# Shaping a minibinder for shikimate dehydrogenase

A protein surface that mixes oily, polar and charged groups poses a chemical problem. Covering hydrocarbon is usually favorable, but covering a polar group strips away water that a binder must replace with partners of its own. Here, a helical minibinder of 69 residues faces such a surface on shikimate dehydrogenase from a Saprospiraceae bacterium. All structures and binding effects are model predictions, so experiments could tell a different story.

Target sequence: MPHYGLLGNSLQHSFSKSYFENKWKLEGLIENKYSLFELNTSSDLRSFLARNRQLAGLNVTVPYKSVVIPFLDQLTHDAQTIGAVNCIKHHEGSWIGHNTDSSAFLSSLGHFLPQGFAAKALVCGTGGASKAVQHALKCLKIDFQLVSSTGNGIYYAELEQKWDPGWKLIINTTPLGMYPYLDSKPEIPYQKLDSSFLLYDLVYNPEKSLFLRLGANQGARVKNGLEMLHLQADLSWQFWNQ

Starting binder: SSLMDYMNESDRGDFSILIYYYKQYLKKAKEAKSEEEKKKAEKLKEKTIGMLKELIEKVRKRKAEIEAQ

A model of the two together, with the target as the first chain:
């Protein structure tokens, strides 16, 4: 009987668990199971994977998306290129890592972008979600600039002086604005935005983050991460079942 | 007060997911190329509606219990 799960450090909610359980109720796959696996330390990853070979598949969330990679037997090309894994399949004794975040974002972005989009992007954040977004932007041949609080890319404080009005697509990959920290946002110069800008927030709860609200107040078009969230789960299912 | 005010985090998650599936099956039914595909999509759409109704009824019962003290 197929058993799947989510691997992470702190799993206070279970979107993936709810997603698959509702799917399986609808499709009559009542023997399928989705469990939450909290690991407190990355040193437990090797023993976890060794003890749980009965699992058909796993999703992986923070903080383990990159650190799990040395313990896997194979990576798909995309996972290898991205350097982060959110999806693992057990196949004939092997653990195979994959990334469905990048292709989910690519598909969701395709629904959002106007036909003939030919501008550049500004990407807020440099973590695992950012890596998936960067990969998708490279596939679309959309040039981008990273901005972060750590200086990988440019600093937020530099944006006023270094502003490029060609950054028509602005993407938040950080948890800023995510419930319960509703008053936080990427510190971009919102007053420079207008109706020619598109803002995409990977945050989906709340549906309209402070980042998106401030952009919309300036006339920008906005999108949250809810579609991407559903798509990555659909793509995980496809990966587990070939 | 709105029924949404009586949904907990799990209810809100389930509601969002079921609305997503409803839309997917509605689209599949409209775009179906065979009667078999259309019937399958319609059946899943109806099951999704049924699950949404169960969720809404659960939340309505909670609201009634809270308002009755």
């Amino acid at each position: 009987m197929p058993h799947y799960g989510l691997l992470g450090n702190s799993l206070q909610h279970s979107f993936s668990k709810s997603y698959f359980e509702n799917k399986w109720k609808l499709e009559g796959l009542i023997e399928n199971k989705y469990s939450l696996f909290e690991l407190n330390t990355s040193s437990d990853l090797r023993s976890f994977l060794a003890r749980n070979r009965q699992l058909a598949g796993l999703n992986v969330t923070v903080p383990y998306k990159s650190v799990v990679i040395p313990f896997l037997d194979q990576l798909t090309h995309d996972a290898q290129t991205i350097g982060a894994v959110n999806c693992i399949k057990h196949h004939e004794g092997s653990w195979i890592g994959h990334n469905t975040d990048s292709s989910a974002f690519l598909s969701s972005l395709g629904h959002f972008l106007p036909q003939g989009f030919a501008a550049k992007a500004l990407v807020c954040g440099t973590g695992g979600a950012s890596k998936a977004v960067q990969h998708a932007l490279k596939c679309l041949k959309i040039d981008f600039q990273l901005v972060s609080s750590t200086g990988n890319g440019i600093y937020y404080a530099e944006l006023e002086q270094k502003w490029d009005p060609g950054w028509k697509l602005i993407i938040n990959t950080t948890p800023l604005g995510m419930y319960p920290y509703l008053d936080s946002k990427p510190e971009i110069p919102y007053q420079k935005l207008d109706s020619s800008f598109l803002l995409y927030d990977l945050v989906y709860n709340p549906e309209k983050s402070l980042f998106l609200r401030l952009g919309a107040n300036q006339g920008a078009r906005v999108k949250n991460g809810l579609e991407m969230l559903h798509l990555q789960a659909d793509l995980s299912w496809q990966f587990w079942n070939q | 007060s709105s029924l949404m005010d009586y949904m907990n985090e799990s209810d809100r998650g389930d509601f969002s997911i079921l609305i997503y599936y409803y839309k997917q099956y509605l689209k599949k039914a409209k775009e179906a190329k065979s009667e078999e595909e259309k019937k399958k999509a319609e059946k899943l759409k109806e099951k999704t509606i049924g699950m949404l109704k169960e969720l809404i009824e659960k939340v309505r019962k909670r609201k009634a219990e809270i308002e009755a003290q």

Each round edits the parent sequence, meaning the best design so far. Edited residues always belong to the binder.

## The middle of the binder's first helix

Round 1. The starting binder has no reliable placement on the target, so its contacts are unknown. What happens when D14→H replaces an acid with an imidazole ring?

Prediction: Computed binding goes down, and D14 stays. The variant cannot be placed reliably either, leaving no contacts to explain the loss.

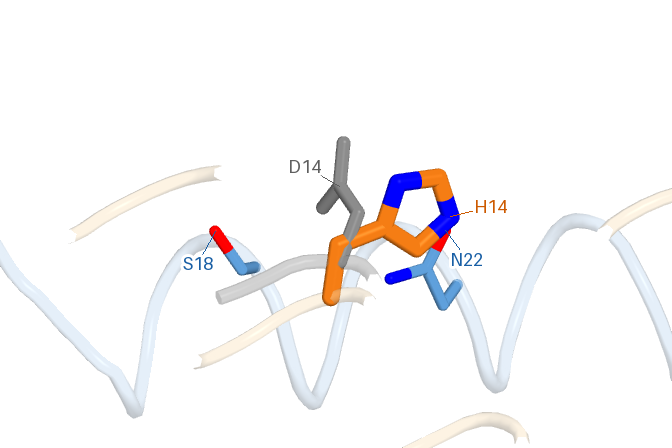
D14→H near target S18 and N22, with the old side chain gray, the new one orange and target residues blue. Throughout, dashed lines are the polar contacts of just the one model drawn; the text follows the consensus of the predictions, so the two can differ.

Round 2. With the original contacts still unknown, how does the binder respond to I17→L and L18→E, together with T48→S in the second helix?

Prediction: This combination underperforms in silico and is dropped. Its position remains uncertain, and the added charge cannot be judged apart from the other edits.

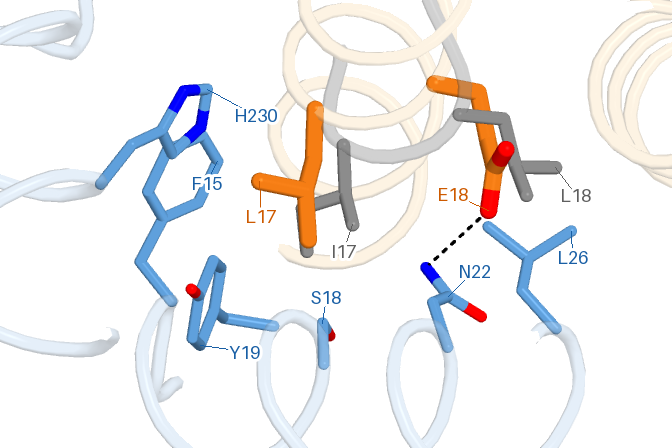
I17→L and L18→E beside target F15, S18, Y19, N22, L26 and H230.

Round 3. I17→Q and K47→N introduce amides, while Y20→I removes an aromatic ring. None of the old residues has a known partner. Which way does predicted binding move?

Prediction: It is weaker, so the parent sequence stands. No dependable complex emerges to suggest why.

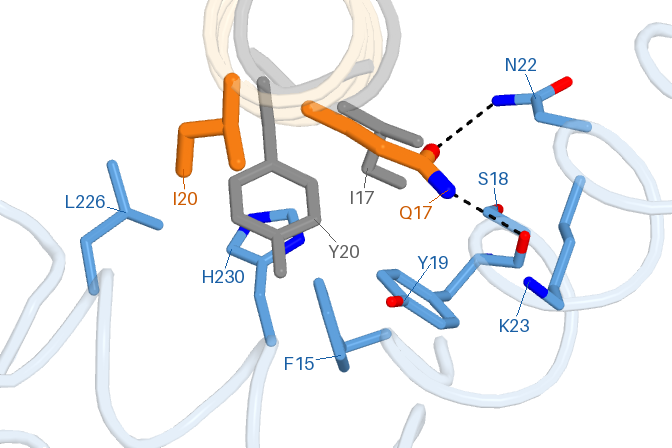
I17→Q and Y20→I among target residues including F15, Y19 and H230.

Round 4. What if I17→S, Y20→T and Y21→E turn three bulky residues, their contacts still undefined, into smaller, more polar ones?

Prediction: The predicted effect is negative, and the edits are discarded. Losing hydrophobic surface may hurt, but there is no trustworthy pose to check this against.

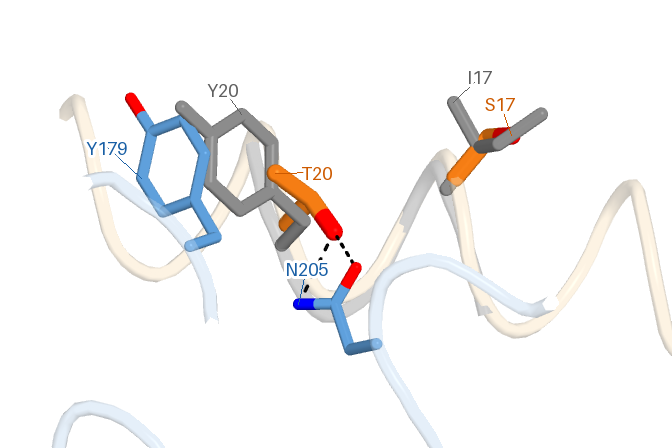
Y20→T and I17→S near target Y179 and N205, with the old binder laid onto the new pose.

Round 5. Binder G13 has no side chain and no established contact. What does G13→Y do?

Prediction: Computed binding goes up sharply, and this becomes the parent sequence. The binder now takes a defined position, with Y13 against target S14 and F15. The ring probably supplies an anchor, and replacing flexible glycine may also steady the helix.

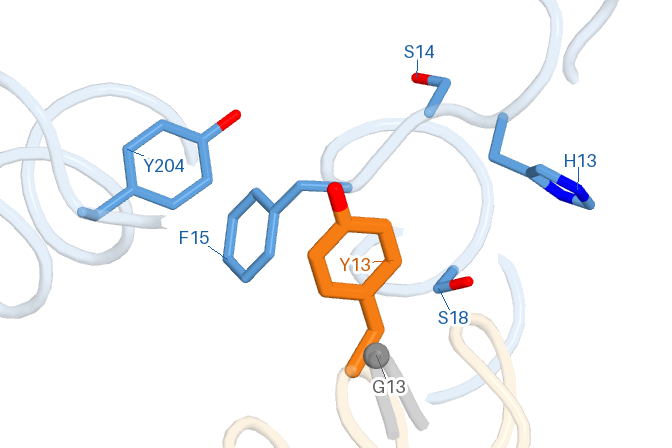
G13→Y with target H13, S14, F15, S18 and Y204.

Round 6. Binder Y20 lies against target Y19, H230 and D234 and hydrogen-bonds to D234. What follows when Y20→F removes its hydroxyl?

Prediction: Predicted binding is reduced, so Y20 remains. Phenylalanine still meets target Y19 and H230 and now touches L231, but loses D234. This suggests that the hydroxyl's bond to the acid is worth more than the alternative packing.

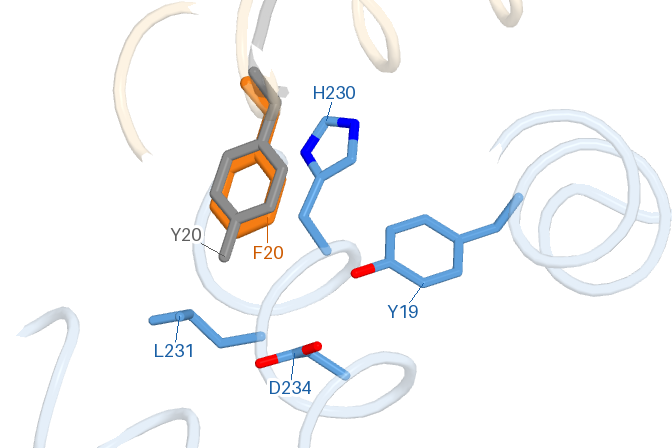
Y20→F beside target Y19, H230, L231 and D234.

## Charged positions on the second helix

Round 7. Binder E54 has no lasting contact with the target. Does neutralizing it with E54→Q matter?

Prediction: Computed binding is essentially unchanged, and the edit is not kept. Q54 finds no steady partner either, which fits a position outside the interface.

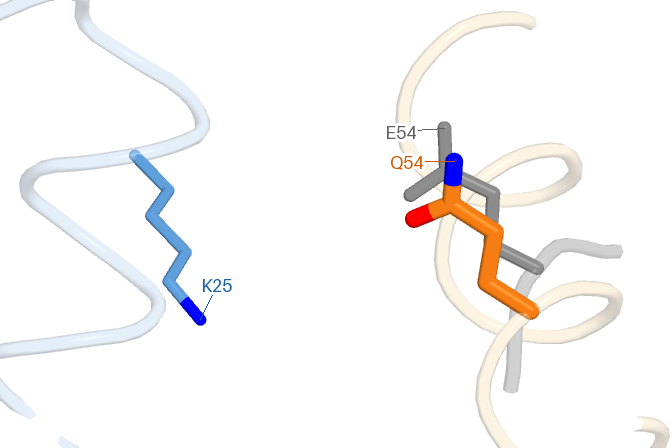
E54→Q with target K25.

Round 8. Binder K43 also lacks a regular target partner. How does K43→R, which keeps the positive charge, fare?

Prediction: The predicted effect is neutral, and K43 stays. Arginine offers more hydrogen-bond donors, but apparently has nothing on the target within reach.

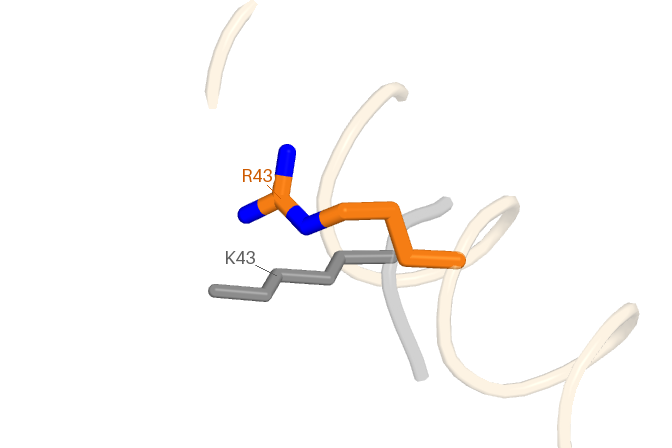
K43→R, with no target residue close enough to draw.

## Along the target helix from F15 to L26

Round 9. Binder I17 touches target F15, S18, Y19 and N22, and binder Y21 touches target Y19, K23 and L26. Binder K47 rests on target L26 and hydrogen-bonds to the backbone of K25 and L26. What comes of I17→T, Y21→D and K47→Q?

Prediction: Predicted binding is far weaker, and the set is rejected. The binder no longer has a dependable position. Shrinking the hydrophobic face and putting an acid into it is a plausible cause, though no single edit is isolated.

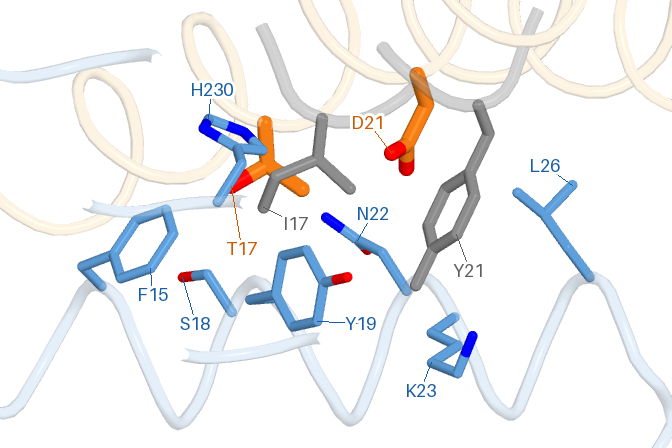
I17→T and Y21→D facing target residues including F15, Y19, K23 and L26.

Round 10. Binder L18 only grazes target N22 and L26. What does L18→E do on its own?

Prediction: Computed binding falls steeply, so L18 is retained. The pose becomes uncertain. Even a lightly touching position may be too sheltered for a carboxylate, which is costly to remove from water.

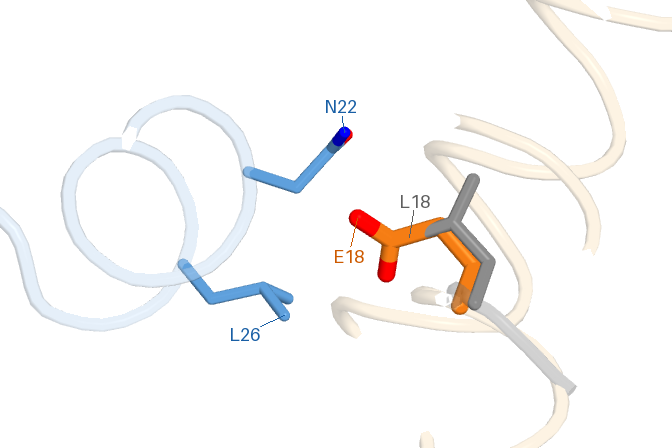
L18→E near target N22 and L26, with the variant laid onto the parent's pose.

Round 11. Binder M51, on the second helix, leans on target K25 and L26. How does the hydrophobic exchange M51→I turn out?

Prediction: Isoleucine underperforms in silico and is set aside. It touches the same residues, so the contacts do not explain the loss. Its branched shape may suit the helix or the surface less well.

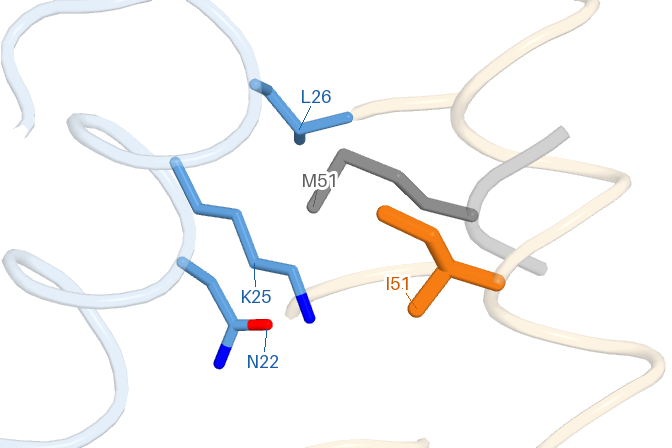
M51→I beside target N22, K25 and L26.

Round 12. Binder I17 spans target F15, S18, Y19 and N22. What happens when I17→V trims away one carbon?

Prediction: Predicted binding stays about level, and the parent sequence is kept. V17 loses target N22, but binder L18 now packs there and binder D14 hydrogen-bonds to target S18. These gains may offset the loss.

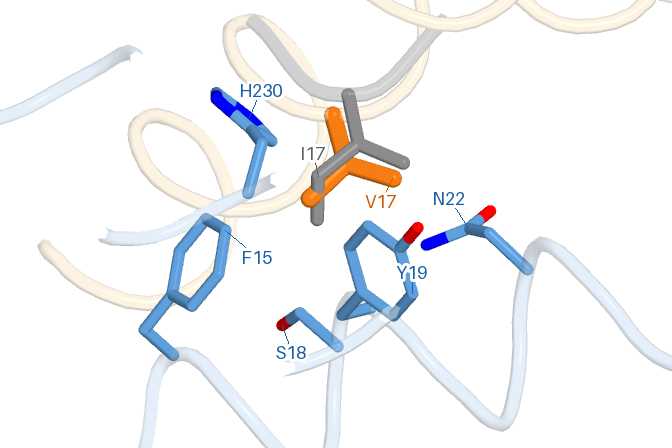
I17→V with target F15, S18, Y19, N22 and H230.

Round 13. Binder L44 makes only glancing contact with target L26. What is the effect of L44→D?

Prediction: The predicted effect is negative, and L44 stays. Aspartate holds no steady target contact. It favors helices less than leucine does, so part of the cost may lie in the binder's own fold.

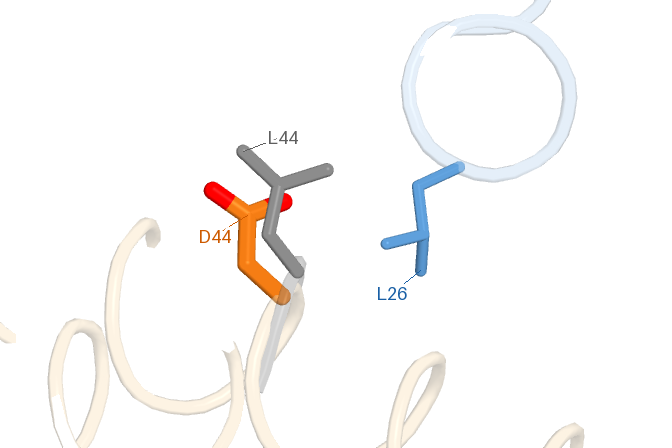
L44→D near target L26.

Round 14. Binder T48 also just brushes target L26. How does a larger side chain fare with T48→Y?

Prediction: Predicted binding is greatly reduced, and the edit is dropped. The complex loses its defined arrangement, perhaps because the ring has too little room between binder and target.

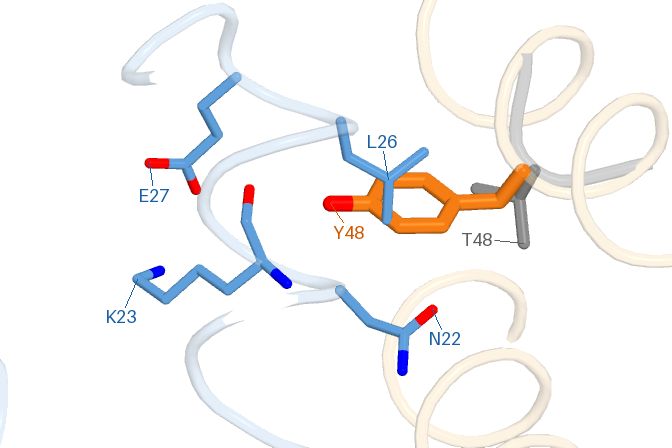
T48→Y near target N22, K23, L26 and E27, with the variant laid onto the parent's pose.

## The ends and center of the interface

Round 15. At one end, binder E9 touches target H13. At the other, binder K47 and M51 engage target K25 and L26. What results from combining E9→W, K47→R and M51→A?

Prediction: Computed binding hardly moves, and none is carried forward. W9 keeps target H13 and adds Y179 and N205. R47 holds target L26 but loses the backbone bond to K25, while A51 has no steady contact. Gains at one end may cancel losses at the other.

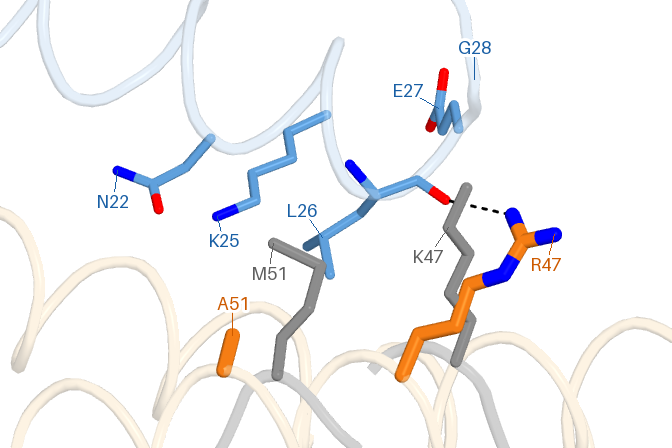
K47→R and M51→A with target N22, K25, L26, E27 and G28.

Round 16. Binder Y21 sits against target Y19, K23 and L26. What happens when Y21→F removes this hydroxyl?

Prediction: Predicted binding is much stronger, and F21 joins Y13 in the parent sequence. The ring keeps its partners and adds target N22, against which binder L18 now packs too. Unlike binder Y20, Y21 shows no hydrogen bond to the target, so removing its hydroxyl probably avoids burying an unpaired polar group.

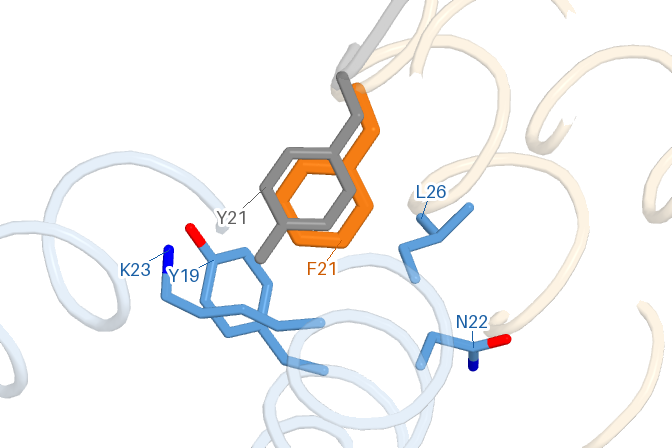
Y21→F among target Y19, N22, K23 and L26.

Round 17. Binder S16 hydrogen-bonds to target H230, binder Y25 skims target L26 and E27, and binder M51 meets target K25 and L26. How do S16→L, Y25→R and M51→L fare together?

Prediction: Computed binding goes down, so the parent sequence stands. R25 forms a salt bridge with target E27, and L51 keeps methionine's partners. However, L16 trades its bonds to target H230 for contact with L226, and binder I17 loses target N22. The losses may outweigh the salt bridge, though the edits cannot be separated.

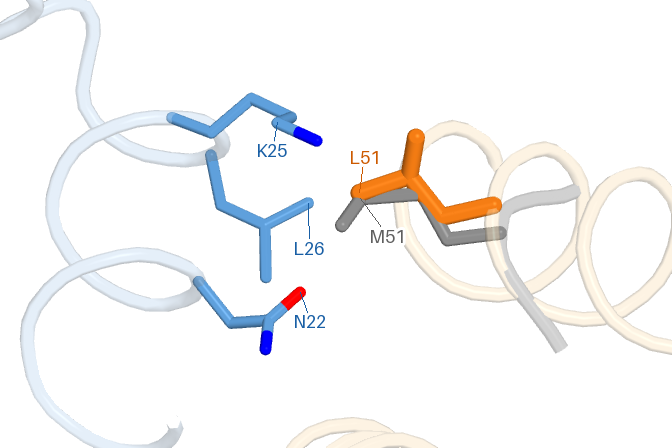
M51→L next to target N22, K25 and L26.

Round 18. Binder E9 touches target H13, binder I17 covers target F15, S18, Y19 and N22, and binder K28 has no steady partner. What do E9→Q, I17→N and K28→R bring?

Prediction: The variant outperforms its parent in silico, and all three edits are kept. Q9 retains target H13 and hydrogen-bonds to N205. N17 still lies against target F15 and Y19 while hydrogen-bonding to S18 and H230. R28 remains unengaged.

Nearby, binder Y13 gains target H13 and binder D14 bonds to target S18, although binder S16 loses a bond to target H230. A better-matched polar network is the likely reason, but the credit belongs to the set.

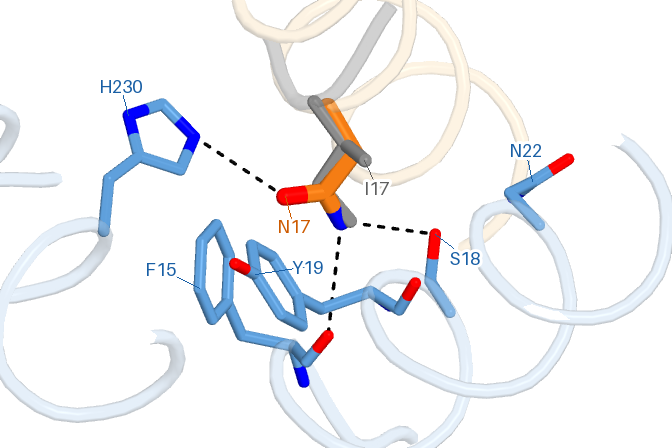
I17→N with target F15, S18, Y19, N22 and H230.

## The whole interface

The best design carries E9→Q, G13→Y, I17→N, Y21→F and K28→R. Its predicted binding is far stronger than that of the starting binder, and its interface is modelled with confidence.

Final binder: SSLMDYMNQSDRYDFSNLIYFYKQYLKRAKEAKSEEEKKKAEKLKEKTIGMLKELIEKVRKRKAEIEAQ

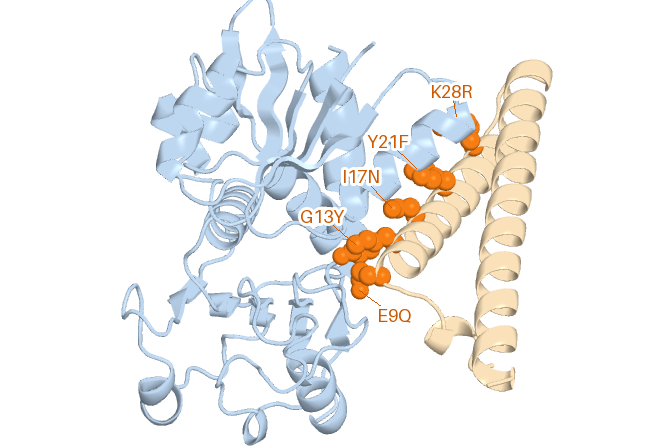
The final complex, with the target pale blue, the binder pale orange and side chains that differ from the start as orange spheres.

The predictions favor three aromatic positions on the binder's first helix. Y13 covers target H13, S14, F15 and Y204. Y20 does better with its hydroxyl, which pairs with target D234. Position 21 does better without one, as phenylalanine against target Y19, N22, K23 and L26.

Around these rings, the favored design gives polar side chains specific partners: binder Q9 with target N205, binder D14 with target S18 and N22, binder N17 with target S18 and H230, and binder Y25 with target E27. Their individual contributions are unresolved, and position 17 also accommodates isoleucine or valine. On the second helix, the long, flexible K47 and M51 reach target K25 and L26.

The predictions argue against acids at binder positions 18 and 44, a bulky ring at 48, isoleucine at 51, and making positions 17 and 21 small and polar together. They favor hydrophobic cover around target L26, with polar groups placed where the target can hydrogen-bond to them.